Interviewer: The target is 3-hydroxyacyl-[acyl-carrier-protein] dehydratase FabZ: MDIHAIVKQLPHRYPFLLVDKVIELERNTRIKAIKNVTCNEPYFMGHFPGRPVMPGVLILEALAQAAGLLAFDAMGKVPDENNLYYLVGIDGARFKRPVEPGDQLILAITIDRVRGGIWKFKGLASVGDEVACEAELMCTMRSVGEPDRS

The starting nanobody, numbered sequentially along its chain, is: QVQLQESGGGLVQPGGSLRLSCAASGFVSNVIAQNWVRQAPGEGREWVSSIEWEGGSTYYADSVKGRFTIARDNVKNTLYLLMDSLKSDDTAVYYCARTHLRSGSLFLLLVSWGQGTQVTVSS

Here is the predicted structure of the unmutated complex.
Amino acid sequence: MDIHAIVKQLPHRYPFLLVDKVIELERNTRIKAIKNVTCNEPYFMGHFPGRPVMPGVLILEALAQAAGLLAFDAMGKVPDENNLYYLVGIDGARFKRPVEPGDQLILAITIDRVRGGIWKFKGLASVGDEVACEAELMCTMRSVGEPDRS
Amino acid sequence: QVQLQESGGGLVQPGGSLRLSCAASGFVSNVIAQNWVRQAPGEGREWVSSIEWEGGSTYYADSVKGRFTIARDNVKNTLYLLMDSLKSDDTAVYYCARTHLRSGSLFLLLVSWGQGTQVTVSS
């Protein structure tokens, strides 16, 4: 799945879109996606001044976006005005190495369970064979006011 | 507006120690990191150390690892740099800086700078 397909499956746009490509997708099970980290990322002007390191909260956001792709694929839906995808919780976040310009971040997400519209994922972000971040993510799809269209 | 005030600089002999403080005042929201950056005479700014707001992960330039410690006191809204084993190469103006998210954007960052405090290491 290339970037042209990704922008149809996620509402995020520049500079919020943190997934460049999907390299593995198993419906209802798992996704593996890529974020290429470059020196031109907008958050490097301040994180840190004179030392670029990808903020941990943005690694978690990238994982959440990959999870969103997996969830929308599993539901057979695309984001629209009536279907919004929200990150509602993060548990057990661990950051094990800095992520810097020149790194390719591999975003691996597995569905842990789905109950009552709540999606729970296990997330792992890696650079090569090194873990950069691991976390559990909880997300929900919320319908925005269902109009009577019958 | 956040305002940052550094203090604790001065003249010290090689091998000596100093503690720099950076007091923050004013309205502060969406902070993601706190930083120390220094500038020696005739040189550009050199990153020294940072601490992430969430989780408190710390980072150090290779030139200061093992000698400097970044710390914070969230109750006093104060950032510290504990400097040990000072060398003449540490002579510089030291600035604290705060990195925060611009309102309404997750990826647009603003950096607020202090005025600096002079550290001089000389025999």

Designer: Every structure and effect described here is a computed prediction, not a measurement.

Interviewer: In the first round, is the binder change N35R tolerated without loss of predicted affinity?

Designer: No, predicted affinity falls. N35, in the binder's CDR1, rests against target P49, and with arginine the model finds no reliable binding position. The long, charged side chain probably fits poorly there, and the starting design remains the current lead.

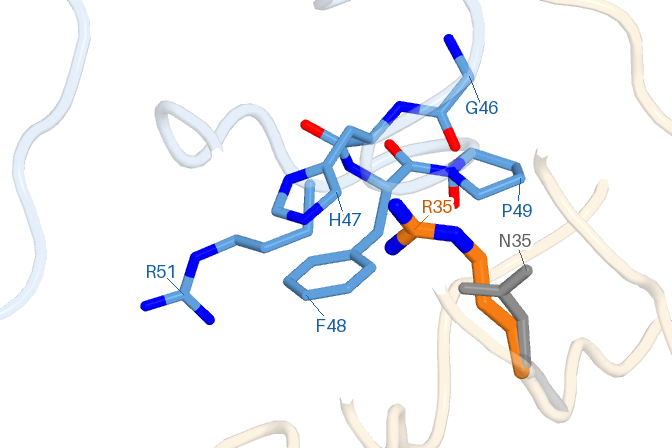
N35R overlaid on the earlier pose, with the old side chain gray, the new one orange and target residues, including F48 and P49, blue. Dashes in these pictures mark polar contacts in a single prediction; some don't hold up in repeat predictions, and the text doesn't count them.

Interviewer: Does N35D+T99N strengthen or weaken the modelled complex?

Designer: It is predicted to weaken it. In the current lead, N35 touches target P49, while T99 in CDR3 hydrogen-bonds to the backbone of target G46. The variant cannot be placed with confidence, and this round cannot say which change is responsible.

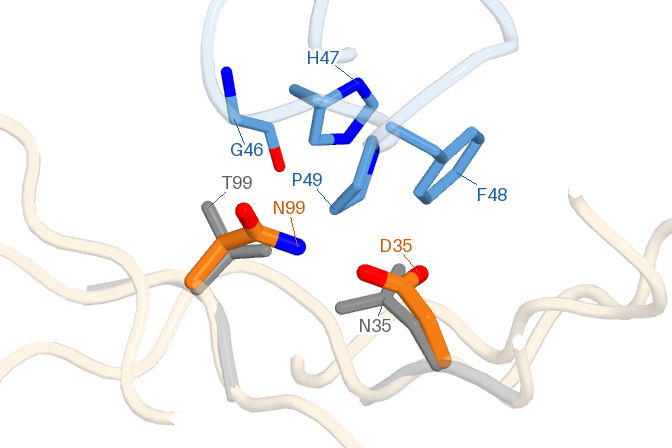
N35D+T99N overlaid on the earlier pose, beside target G46 and P49.

Interviewer: Would N35D alone be expected to bind less well than the current lead?

Designer: Yes, less well in the prediction, so it does harm even without T99N. Its placement is again uncertain. Aspartate is about the size of asparagine, which, together with the arginine result, suggests that either charge is unwelcome beside target P49.

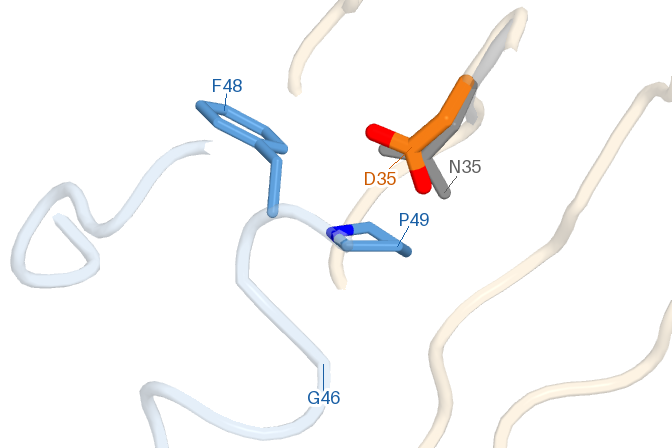
N35D overlaid on the earlier pose, near target G46, F48 and P49.

Interviewer: Does A33L reduce the binder's predicted hold on the target?

Designer: Yes, the modelled hold is reduced. The methyl group of binder A33, in CDR1, lies against target F48, and leucine leaves the binding geometry unresolved. Leucine usually suits an aromatic neighbor, so the likely problem is lack of room.

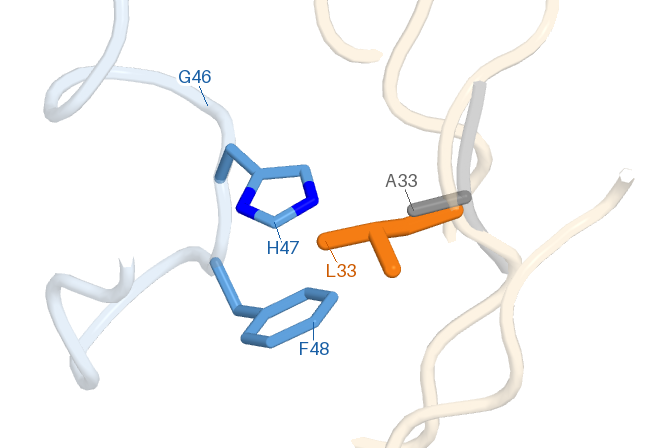
A33L overlaid on the earlier pose, next to target H47 and F48.

Interviewer: Is F107Y tolerated without loss of computed affinity?

Designer: No, computed affinity drops. F107 in the binder's CDR3 nestles among target P15, F16, L18, Y43 and L58, whereas the tyrosine variant has no dependable placement. Burying an added hydroxyl in this largely hydrophobic patch may be costly.

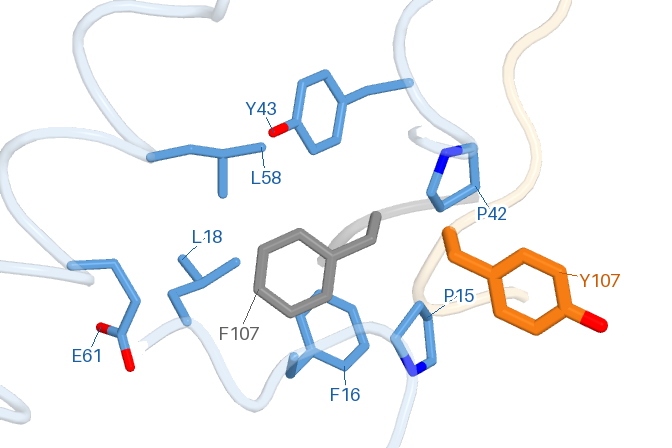
F107Y among target P15, F16, L18, Y43 and L58.

Interviewer: Does G55T make the predicted complex stronger or weaker?

Designer: Stronger, according to the model. Binder G55, in CDR2, has no consistent target contact, but threonine reaches target G56 and F95. Binder E52 also gains a hydrogen bond to target H47 and contact with target P55, although binder F107 loses touch with target L18. Threonine may fill a gap and steady the loop. G55T joins the current lead.

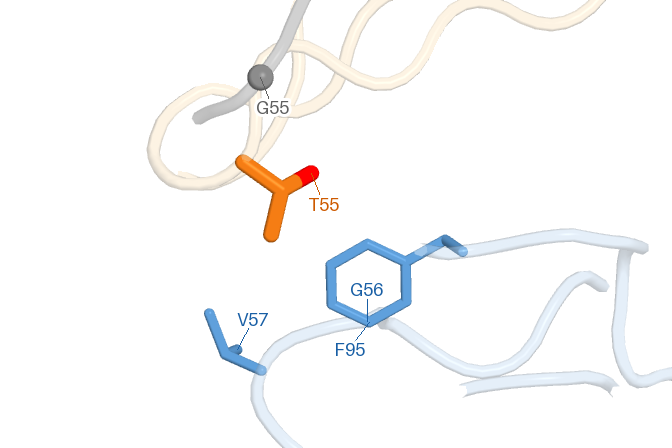
G55T beside target G56, V57 and F95.

Interviewer: Would adding S57T+L106P be expected to make that lead bind less well?

Designer: No, it is predicted to bind about as well. Binder position 57 only grazes target F95, as either serine or threonine. In this lead, L106 just brushes target P15 and P42, and proline makes no lasting contact. Little seems to be at stake, and the pair is not kept.

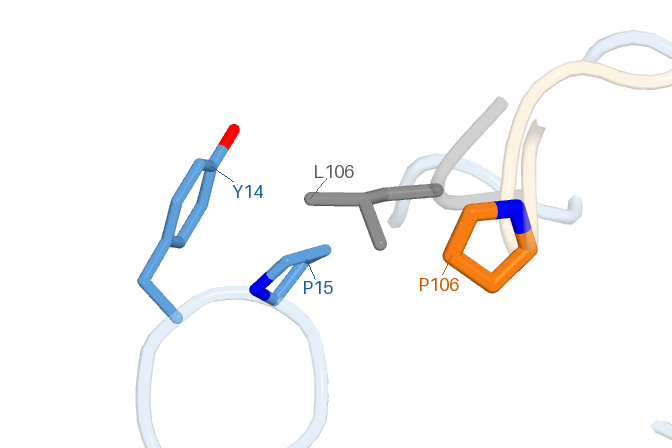
L106P near target Y14 and P15.

Interviewer: Does A33K loosen the modelled hold on the target?

Designer: Yes, the predicted hold is far weaker. Alanine sits against target F48, while the lysine variant cannot be reliably positioned. As with leucine, crowding is plausible, and a buried charge could add to it.

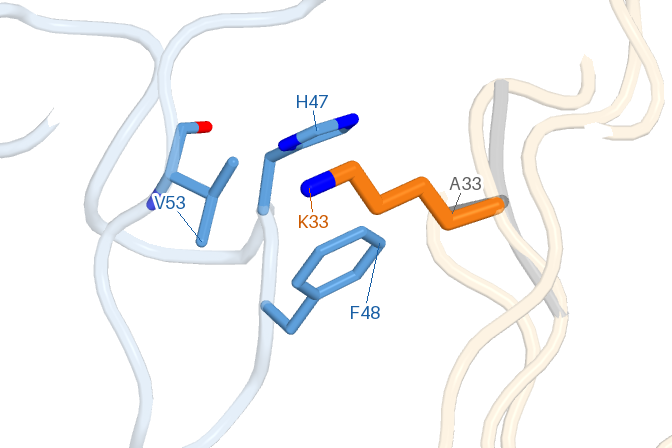
A33K overlaid on the earlier pose, near target H47, F48 and V53.

Interviewer: Can the binder take S103D without losing predicted affinity?

Designer: Yes, predicted affinity is essentially unchanged. Neither serine nor aspartate at this CDR3 position steadily touches the target, which may be why the charge is tolerated. The current lead keeps serine.

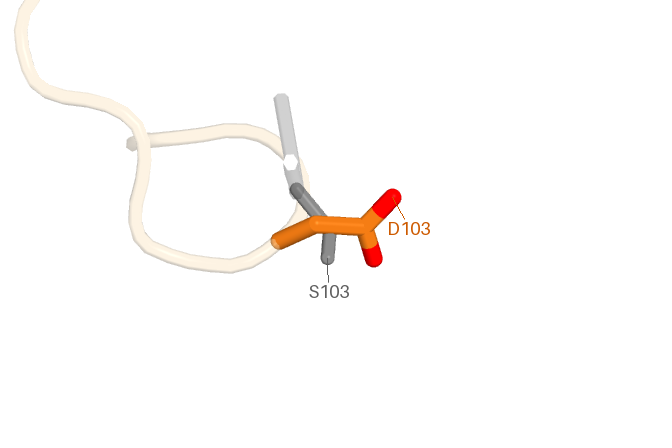
S103D, with no target residue close enough to be drawn.

Interviewer: Does E54M strengthen or weaken the computed complex?

Designer: It does neither in the prediction. Glutamate and methionine at this CDR2 position both lie against target V57, suggesting that the contact does not need a negative charge. The change is not carried forward.

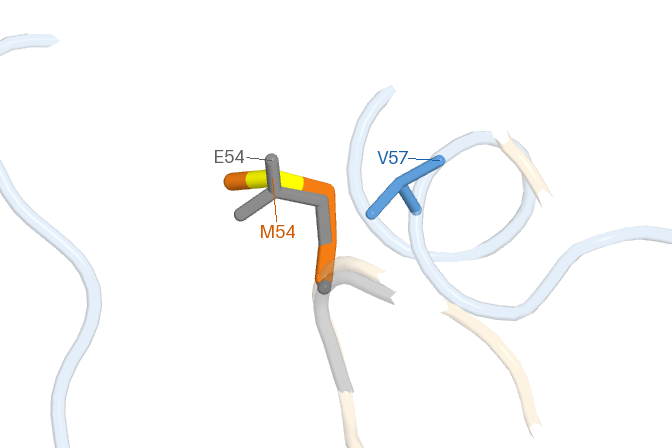
E54M next to target V57.

Interviewer: Would the S50L variant be predicted to bind less well than the current lead?

Designer: Yes, it is expected to bind far less well. Binder S50, in CDR2, touches target F48, and leucine yields no trustworthy arrangement of the complex. This looks like another tight space beside the ring that binder A33 meets.

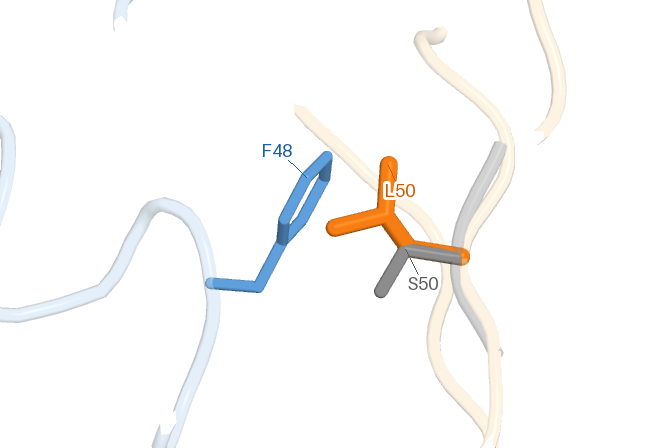
S50L overlaid on the earlier pose, beside target F48.

Interviewer: Does T99L+V111A reduce the expected hold on the target?

Designer: Yes, the predicted hold is greatly reduced. Binder T99 hydrogen-bonds to the backbone of target G46, and binder V111 leans on target P49, but the variant's contacts are uncertain. Leucine lacks threonine's hydroxyl and alanine offers less surface than valine, so either or both could matter.

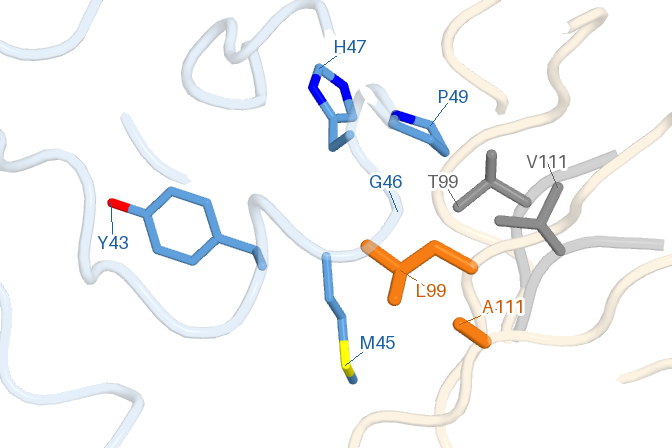
T99L+V111A near target Y43, G46 and P49.

Interviewer: Is S50T+L106W tolerated without loss of modelled affinity?

Designer: No, modelled affinity declines. Threonine keeps serine's contact with target F48. Tryptophan lies against target Y43, P55, V57 and L58, where leucine only skims target P15 and P42. Meanwhile, binder E52 loses contact with target F48. Crowding at position 50 would agree with S50L, but neither change is isolated. Broader contact does not guarantee a better design.

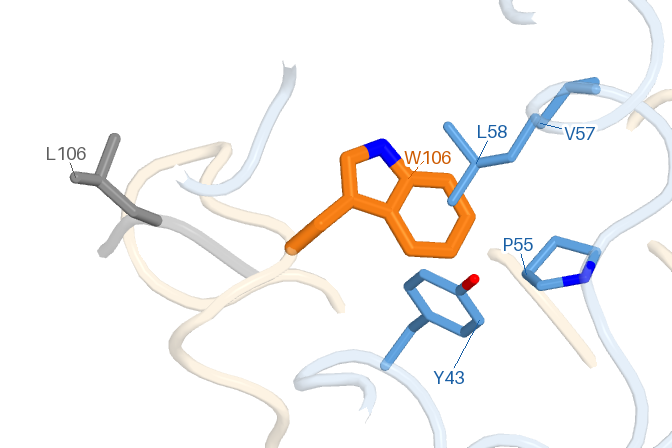
L106W with the old binder overlaid on the new pose, among target Y43, P55, V57 and L58.

Interviewer: Does L110S strengthen or weaken the predicted complex?

Designer: It strengthens the modelled complex. Neither leucine nor serine at this CDR3 position has a steady target contact, so direct contacts do not explain the gain. Binder F107 picks up packing against target Y43, also seen in the starting design, which may reflect a shift in the loop. L110S joins G55T in the current lead.

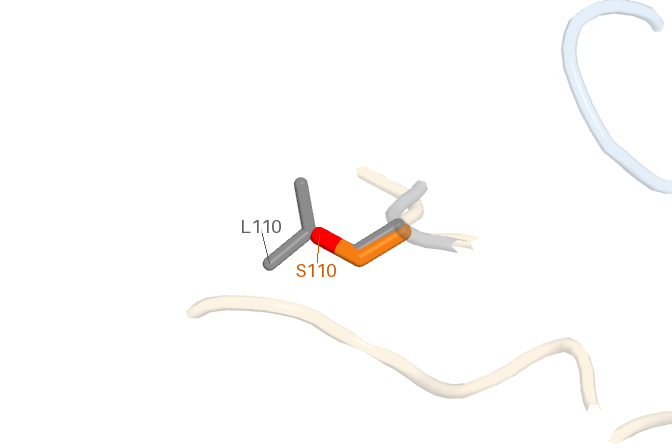
L110S, with no target residue near enough to show.

Interviewer: Would the E54Y+L101G variant be expected to bind less well than that lead?

Designer: No, it is predicted to bind better. Tyrosine keeps glutamate's contact with target V57, and binder position 101 makes no consistent contact before or after. Binder F107 regains target L18 and forms a backbone-to-backbone hydrogen bond with target Y43, while binder L109 loses target M45. Glycine may let CDR3 settle, or tyrosine may cover the valine better, but their effects cannot be separated. Both are kept.

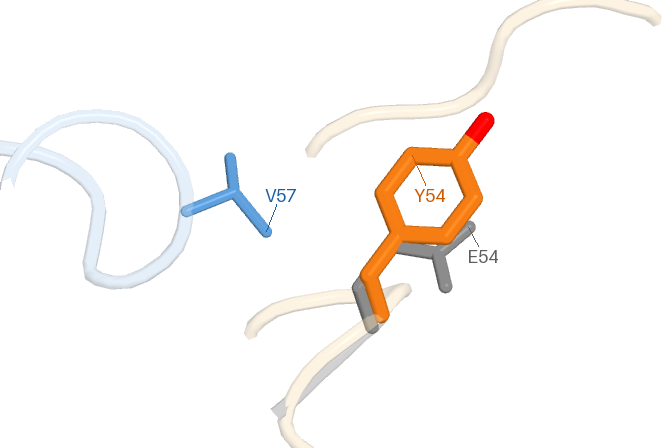
E54Y beside target V57.

Interviewer: Which design ranks highest overall?

Designer: The one carrying E54Y+G55T+L101G+L110S, which has a confidently modelled interface and is predicted to bind far better than the start: QVQLQESGGGLVQPGGSLRLSCAASGFVSNVIAQNWVRQAPGEGREWVSSIEWYTGSTYYADSVKGRFTIARDNVKNTLYLLMDSLKSDDTAVYYCARTHGRSGSLFLLSVSWGQGTQVTVSS

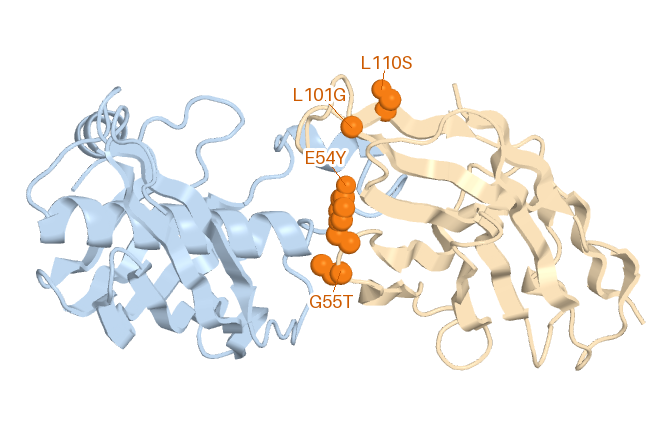
The whole final complex, with the target pale blue, the binder pale orange and the side chains that differ from the start as orange spheres.

Interviewer: What does this target want from a binder?

Designer: The predictions favor a close fit around the target's G46 to R51 stretch. That means small binder residues, A33 and S50, against target F48, with the binder's aromatic W47 and Y59 alongside. Target P49 is met by the binder's neutral N35 and hydrophobic V111 and W113. Polar binder side chains supply hydrogen bonds, from T99 to the backbone of target G46, and from E52 to target H47 and the backbone of target G56.

They also favor phenylalanine at binder position 107, in the hydrophobic patch around target F16, L18, Y43 and L58, flanked by binder L106 and L109. Threonine at binder position 55 suits target G56 and F95. Binder S110 appears to help indirectly, while binder Y54 and G101 are supported only as a pair.

On the binder, the predictions argue against bulk at 33 or 50, charge at 35, tyrosine at 107, and the combinations T99L+V111A and S50T+L106W.